# Changing a minibinder against a response regulator

The target is a response regulator.

Target sequence: MSGAATSKLRPRRVLVVEDEYLLAVDLARSLERFGAEVLGPVATVEEALAMIKDAKVIDGAVLDINLNGVPVYPVAEALQQRGAPFIFASGYDATAVPARFDSIPRVPKPVDTEALARRLMAFTITDASPDD

Starting minibinder: SRRLRREEAEVRRDLAEIPRQAPKIARRIEESKDPRSRRLYKRQFRRGAPLYPRKQAELRRLRAELQ

Predicted starting complex, target first:
């Protein structure tokens, strides 16, 4: 009896870590239009780490590389430890990221939040890796 | 309750952020030479602007519940 609910209706849970409030709202709305449950948005490393610790499931995330001057990398490391896929958002003045994140996709700002949401949902559909 | 106080603090934060960030987005619209970037910033502004009066009403409701 419960199989139908588990096969079709669980929303994907996507974490948004972004300090620019209006961008965060835009991202959340785009993700919700694709059927995601948005975790956050949260604006700081500390809030993001707390969300990761408390969340039972994280199917994907989008992380602003720079959170009001603070690098997001501890959050990226926590997501990797969970096996949760994620994408970096960066400004036009791209900051070099540590080599351990070279394989992580990056999108420039201004973010096309509907294109990004579609990409994040593709991460989480079957095995989170549509193209290896 | 702790949940209501947390919700009230989140709404207060949102109400502070909208007027702080709206001029920044307006400036980005004016300064963008690329039509695609300008459209994306305009969408961002249009999605955010209606939230202010909704958040004001929500804050009033939460404060009444917390009395």
């Amino acid at each position: 009896m419960s199989g139908a609910a588990t096969s079709k209706l669980r929303p994907r849970r996507v974490l948004v870590v972004e300090d620019e409030y209006l961008l965060a709202v835009d991202l959340a709305r785009s993700l919700e239009r694709f059927g995601a449950e948005v975790l956050g948005p949260v604006a700081t490393v500390e809030e993001a780490l707390a969300m990761i610790k408390d969340a039972k499931v994280i199917d994907g995330a989008v992380l602003d590389i720079n959170l009001n001057g603070v690098p997001v990398y501890p959050v990226a490391e926590a997501l990797q430890q969970r096996g949760a896929p994620f994408i970096f958002a960066s400004g036009y003045d791209a900051t070099a990221v540590p080599a351990r994140f070279d394989s992580i996709p990056r999108v420039p700002k201004p973010v096309d939040t509907e294109a990004l949401a579609r990409r994040l949902m593709a991460f989480t559909i079957t095995d989170a890796s549509p193209d290896d | 309750s702790r949940r209501l106080r947390r919700e009230e603090a989140e709404v207060r934060r949102d109400l502070a952020e909208i007027p702080r960030q709206a001029p920044k987005i307006a400036r980005r619209i004016e300064e963008s030479k690329d039509p695609r970037s300008r459209r994306l910033y305009k969408r961002q502004f249009r999605r955010g602007a209606p939230l202010y009066p909704r958040k004001q009403a929500e804050l009033r409701r939460l404060r009444a519940e917390l009395q």

All structures and outcomes below are computed, so they are plausible predictions that no experiment has checked.

## I25Q and R43P

What happens when the binder's I25, which rests against target L22, becomes glutamine, and its R43, which forms salt bridges with target D26 and D112 and hydrogen-bonds to T113, becomes proline?

Predicted affinity decreases sharply, and the model cannot place the mutant reliably. Proline probably disrupts the binder's second helix, while glutamine is a polar partner for a leucine.

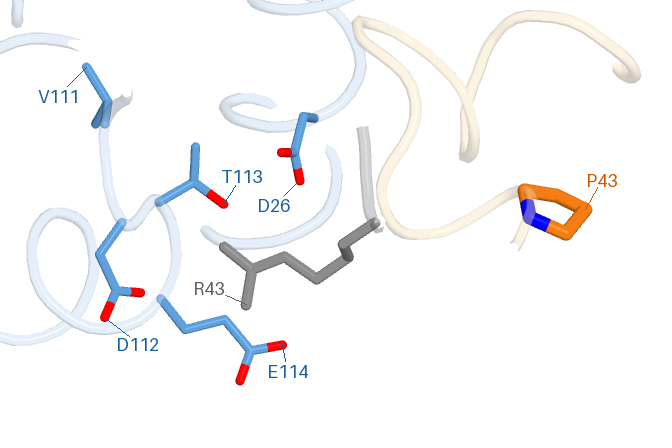
R43P laid onto the starting pose near target D26, D112 and T113, with the old side chain gray, the new one orange and target residues blue. Only one of the repeated predictions is pictured each time, with dashes for its possible hydrogen bonds; a bond that most other predictions lack is treated as absent in the text.

## D14N and Y41P

Binder D14 lies against target Y21, and binder Y41 against P110 in a target loop. How do asparagine and proline fare in their places?

The pair is predicted to weaken binding greatly, leaving no dependable pose. D14N is chemically mild, so the likelier culprit is Y41P, which removes a ring from P110 and puts proline within a helix.

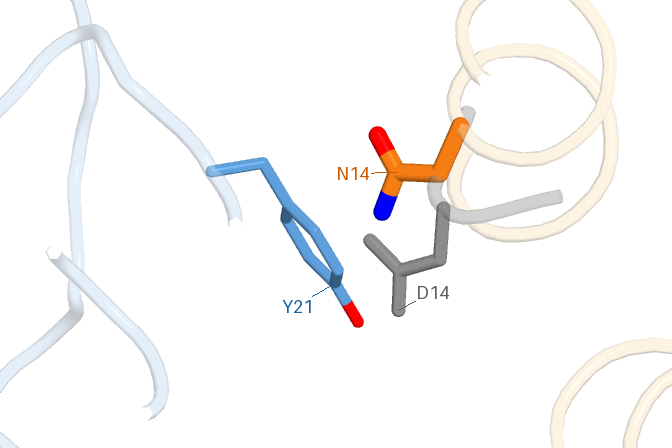
D14N overlaid on the starting pose beside target Y21.

## D14F and Q21K

Binder D14 touches target Y21, while binder Q21 nestles against target E20, Y21 and L22 and hydrogen-bonds to the backbone of the last two. What do phenylalanine at 14 and lysine at 21 bring?

By the model, this mutant is far less likely to bind, and its placement is uncertain. Lysine cannot accept hydrogen bonds as glutamine can, and phenylalanine may crowd the target's tyrosine.

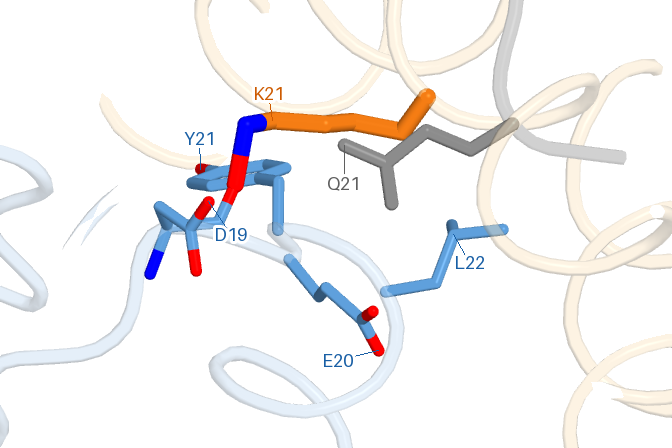
Q21K with target D19, E20, Y21 and L22.

## I18M, L40V and Q44L

On the binder, I18 meets target Y21, L40 meets P110 and D112, and Q44 meets L22 and L23. What follows from methionine, valine and leucine at these positions?

The changes are predicted to diminish binding severely, and no convincing complex emerges. Valine is shorter and less suited to helices than leucine, and Q44L removes a polar tip, but their effects cannot be separated from that of I18M.

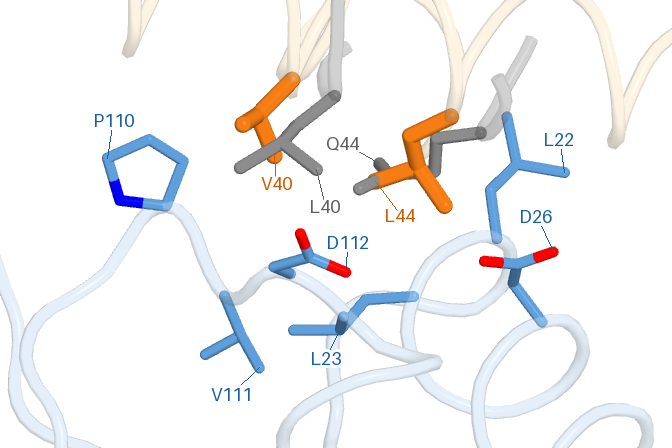
Q44L and L40V near target L22, L23, P110 and D112.

## R36T and L40D

Binder R36 forms a salt bridge with target D112, and binder L40 leans on P110 and D112. How does the design respond to threonine at 36 and aspartate at 40?

There is a large decrease in predicted affinity, with no trustworthy pose. The mutant loses a positive charge and gains a negative one near target D112, so repulsion is a plausible cause.

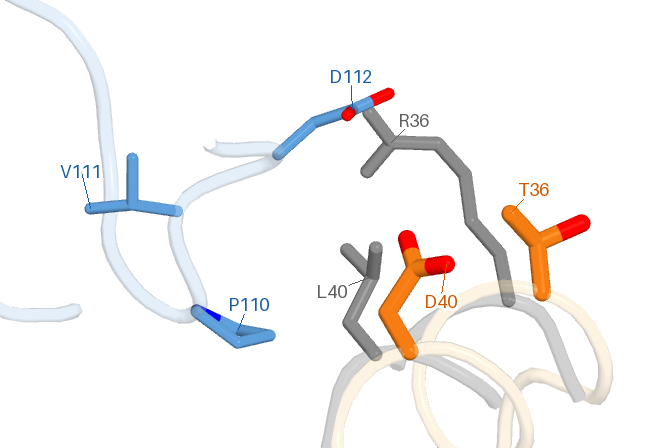
L40D and R36T superimposed on the starting pose by target P110, V111 and D112.

## R28P, S37N and R43Q

The binder's R28 pairs with target E20, its S37 touches P110, and its R43 bonds with D26, D112 and T113. What if they become proline, asparagine and glutamine?

Binding is predicted to weaken drastically, and the model settles on no clear arrangement. R28P could both remove the E20 salt bridge and distort the first helix, though the other changes may contribute.

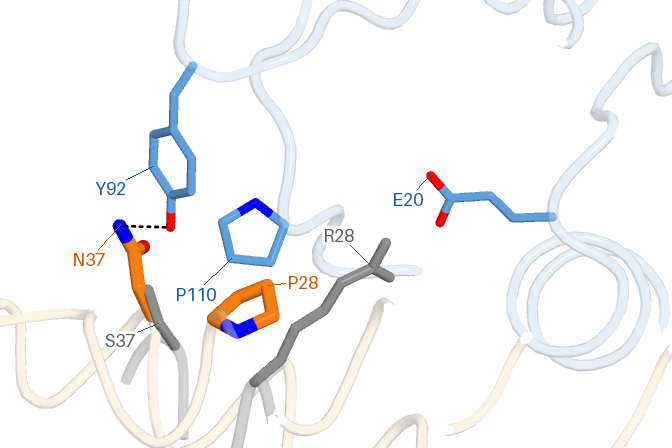
S37N and R28P with target E20, Y92 and P110.

## D14G and Q44R

Binder D14 contacts target Y21, and binder Q44 lies across target L22 and L23. What comes of glycine at 14 together with arginine at 44?

Predicted affinity increases, and this mutant replaces the starting design as the current lead. G14 only grazes Y21. R44 keeps both leucine contacts and adds a hydrogen bond to the backbone of target V111. Arginine probably fits because its long stem can cover the leucines while its tip reaches the loop, although D14G may share the credit.

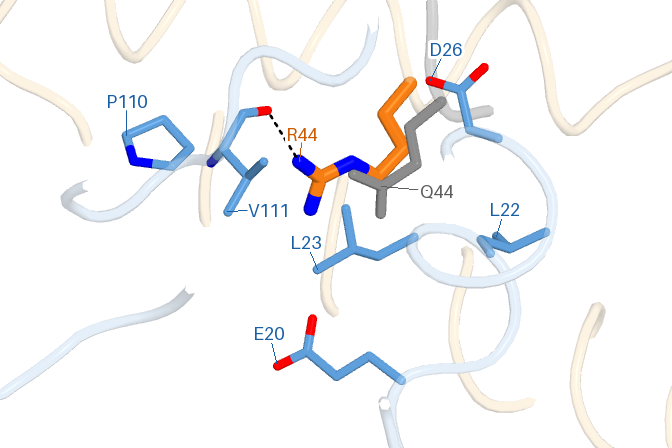
Q44R among target L22, L23, P110 and V111.

## E17S, Q21E and R43D

In the current lead, E17 touches target Y21, Q21 bonds to the backbone of target Y21 and L22, and R43 forms salt bridges with target D112 and E114. What is the effect of serine, glutamate and aspartate, respectively?

The combination is predicted to boost binding and becomes the current lead, keeping G14 and R44. S17 still touches Y21, and binder E21 retains both backbone hydrogen bonds. D43 has no lasting target contact, while binder R47 settles against D26 and loses its salt bridge to E114.

Glutamate may be the better acceptor for backbone NH groups at the start of the target helix, but no change was tested alone. The salt bridges from position 43 appear dispensable here.

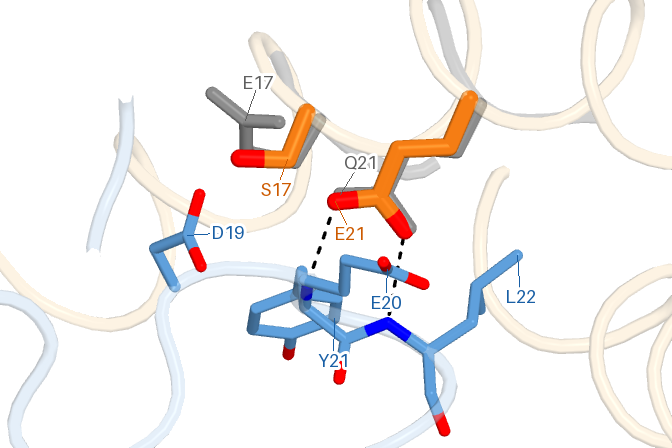
Q21E and E17S beside target E20, Y21 and L22.

## G14M, R28N and L51Y

Binder G14 skims target Y21, R28 pairs with target E20, and L51 brushes L22, V25 and R29. How does a mutant with methionine, asparagine and tyrosine at these sites compare?

It is much less likely to bind than the current lead, by the model, and has no reliable pose. Asparagine cannot form the E20 salt bridge, and the two bulkier side chains may not fit.

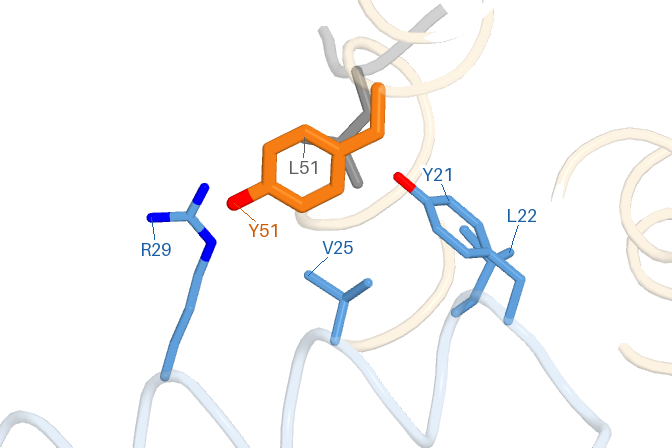
L51Y near target Y21, L22, V25 and R29.

## R36H and K55R

Binder R36 now makes only glancing contact with target P110 and D112, while binder K55 lies against Y21 and hydrogen-bonds to it. What do histidine at 36 and arginine at 55 do?

They are predicted to diminish binding. H36 makes no consistent contact, and R55 keeps the hydrogen bond but no longer lies against the tyrosine. A new salt bridge between binder R13 and target E47 does not compensate. Lysine may fit Y21 more snugly, or the lost charge at 36 may matter near D112.

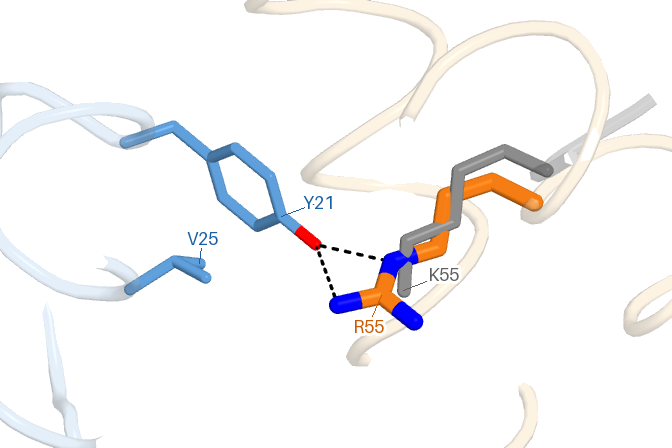
K55R with target Y21 and V25.

## E21D, L40P and R44D

Binder E21 bonds to the backbone of target Y21 and L22, L40 rests on P110 and D112, and R44 spans L22, L23 and V111. What results from proline at 40 and aspartate at the other two?

Predicted affinity decreases steeply, and the binder finds no well-defined position. Proline probably bends the second helix, while aspartate has less reach than either residue it replaces and cannot donate arginine's hydrogen bond.

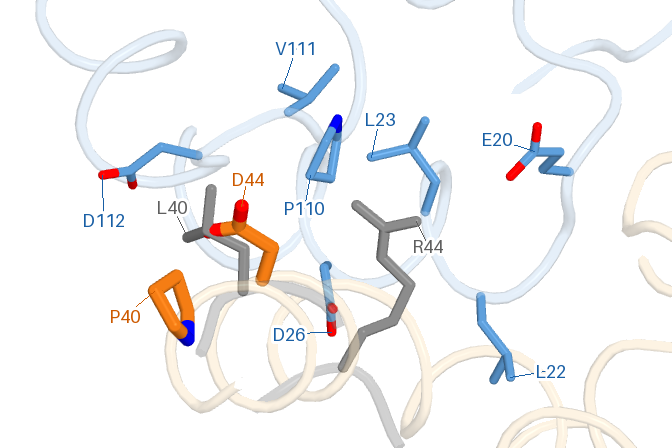
R44D and L40P laid onto the current lead's pose near target L22, L23, P110 and V111.

## E10A, R36Q and K55V

The binder's E10 and K55 both hydrogen-bond to target Y21, and its R36 sits at the fringe of P110 and D112. How do alanine at 10, glutamine at 36 and valine at 55 perform?

The model makes this mutant far less likely to bind and gives it no credible pose. Neither the alanine nor the valine side chain can hydrogen-bond, so the likely cost is the loss of two partners for Y21.

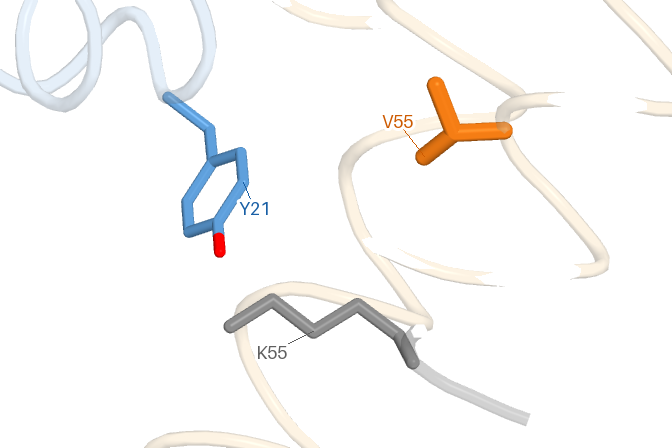
K55V overlaid on the current lead's pose next to target Y21.

## E21D and R28H

Binder E21 touches target E20 and Y21 and bonds to the backbone of Y21 and L22, while binder R28 pairs with E20. What happens with aspartate at 21 and histidine at 28?

These changes are predicted to weaken binding substantially. D21 touches L22 but keeps only the backbone bond to Y21, and H28 has no stable contact. Aspartate seems too short to serve both backbone sites, and histidine is shorter than arginine and mostly uncharged.

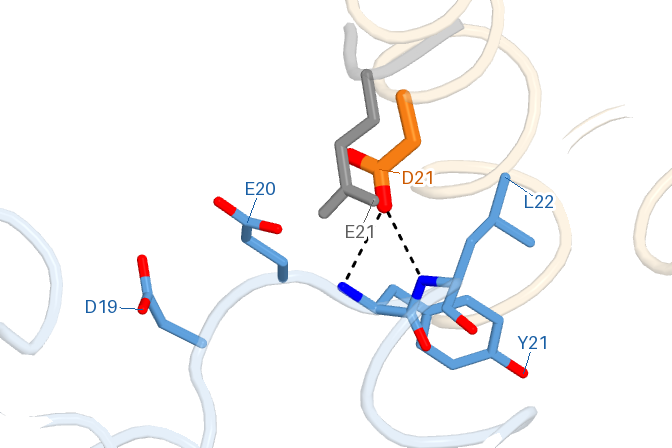
E21D with target D19, E20, Y21 and L22.

## R47F and K55R

Binder R47 forms a salt bridge with target D26, and binder K55 both touches and hydrogen-bonds to Y21. What do phenylalanine at 47 and arginine at 55 offer?

A large decrease in affinity is predicted, with the pose left unresolved. K55R also appeared in an earlier, milder loss, which casts suspicion on R47F for removing the charged partner of D26.

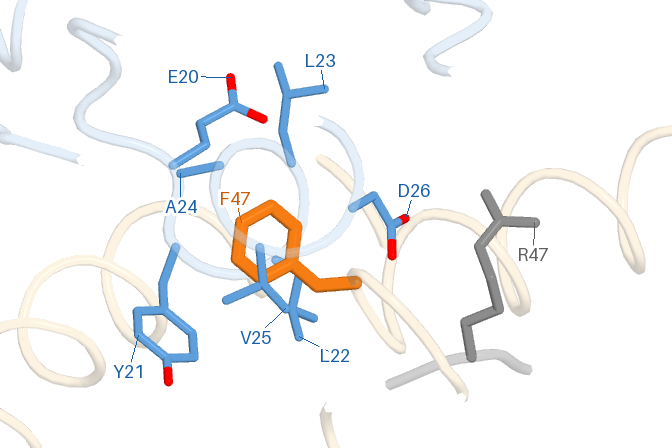
R47F superimposed on the current lead's pose near target L22, V25 and D26.

## E10Q, G14N and R47F

Binder E10 hydrogen-bonds to target Y21, G14 scarcely reaches that residue, and R47 pairs with D26. How does the design fare with glutamine, asparagine and phenylalanine, respectively?

The mutant is predicted to diminish binding greatly. N14 now touches Y21, and F47 spreads over target L22, V25, D26 and R29. However, the D26 salt bridge is gone, Q10 has no steady partner, and the binder also loses I25's contact with L22 and K55's hydrogen bond to Y21. The added packing apparently cannot replace these interactions.

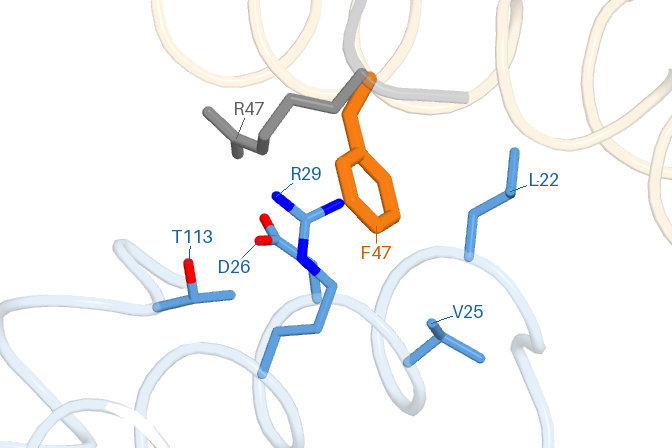
R47F against target L22, V25, D26 and R29.

## R28E, Y41K and R44K

Binder R28 pairs with target E20, Y41 covers P110, and R44 crosses L22 and L23 to bond with V111. What follows from glutamate at 28 and lysine at the other two?

Predicted affinity decreases heavily, and the model offers no firm placement. E28 would probably repel target E20, K41 has no ring for P110, and K44 may not reproduce arginine's reach.

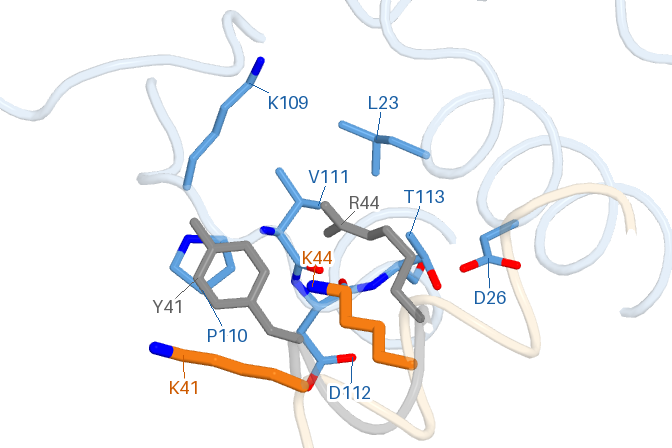
R44K and Y41K laid onto the current lead's pose near target L23, P110, V111 and D112.

## What this target wants from a binder

The best design carries D14G, E17S, Q21E, R43D and Q44R. It is predicted to bind far more strongly than the starting design, and the model is confident of its interface.

Final sequence: SRRLRREEAEVRRGLASIPREAPKIARRIEESKDPRSRRLYKDRFRRGAPLYPRKQAELRRLRAELQ

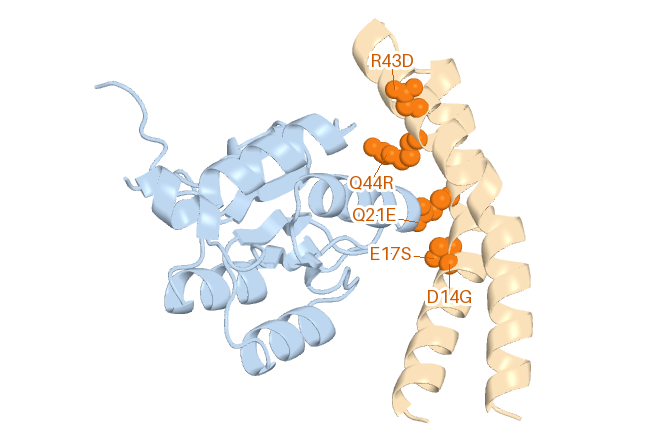
The final complex, with the target pale blue, the binder pale orange and side chains that differ from the start as orange spheres.

Changes were always made in groups, so preferences at single positions are inferences. Around target Y21, the predictions favor hydrogen-bonding partners at binder positions 10 and 55 (glutamate and lysine), packing from I18, and small residues at 14 and 17. Position 21 seems to need an acceptor long enough to reach the backbone of both target Y21 and L22, as glutamate does.

They also favor hydrophobic I25 against target L22, and L40 and Y41, alongside the small S37, against P110. Arginine suits positions 28 and 47, opposite target E20 and D26, and position 44, where it covers two leucines and bonds to V111. Position 43 needs no target contact.

The predictions argue against proline in either helix, acidic residues at 28, 40 or 44, shortening E21, and trading a salt bridge at 47 for aromatic packing. Even the lightly engaged R36 seems worth keeping, since every mutant that replaced it had lower predicted affinity.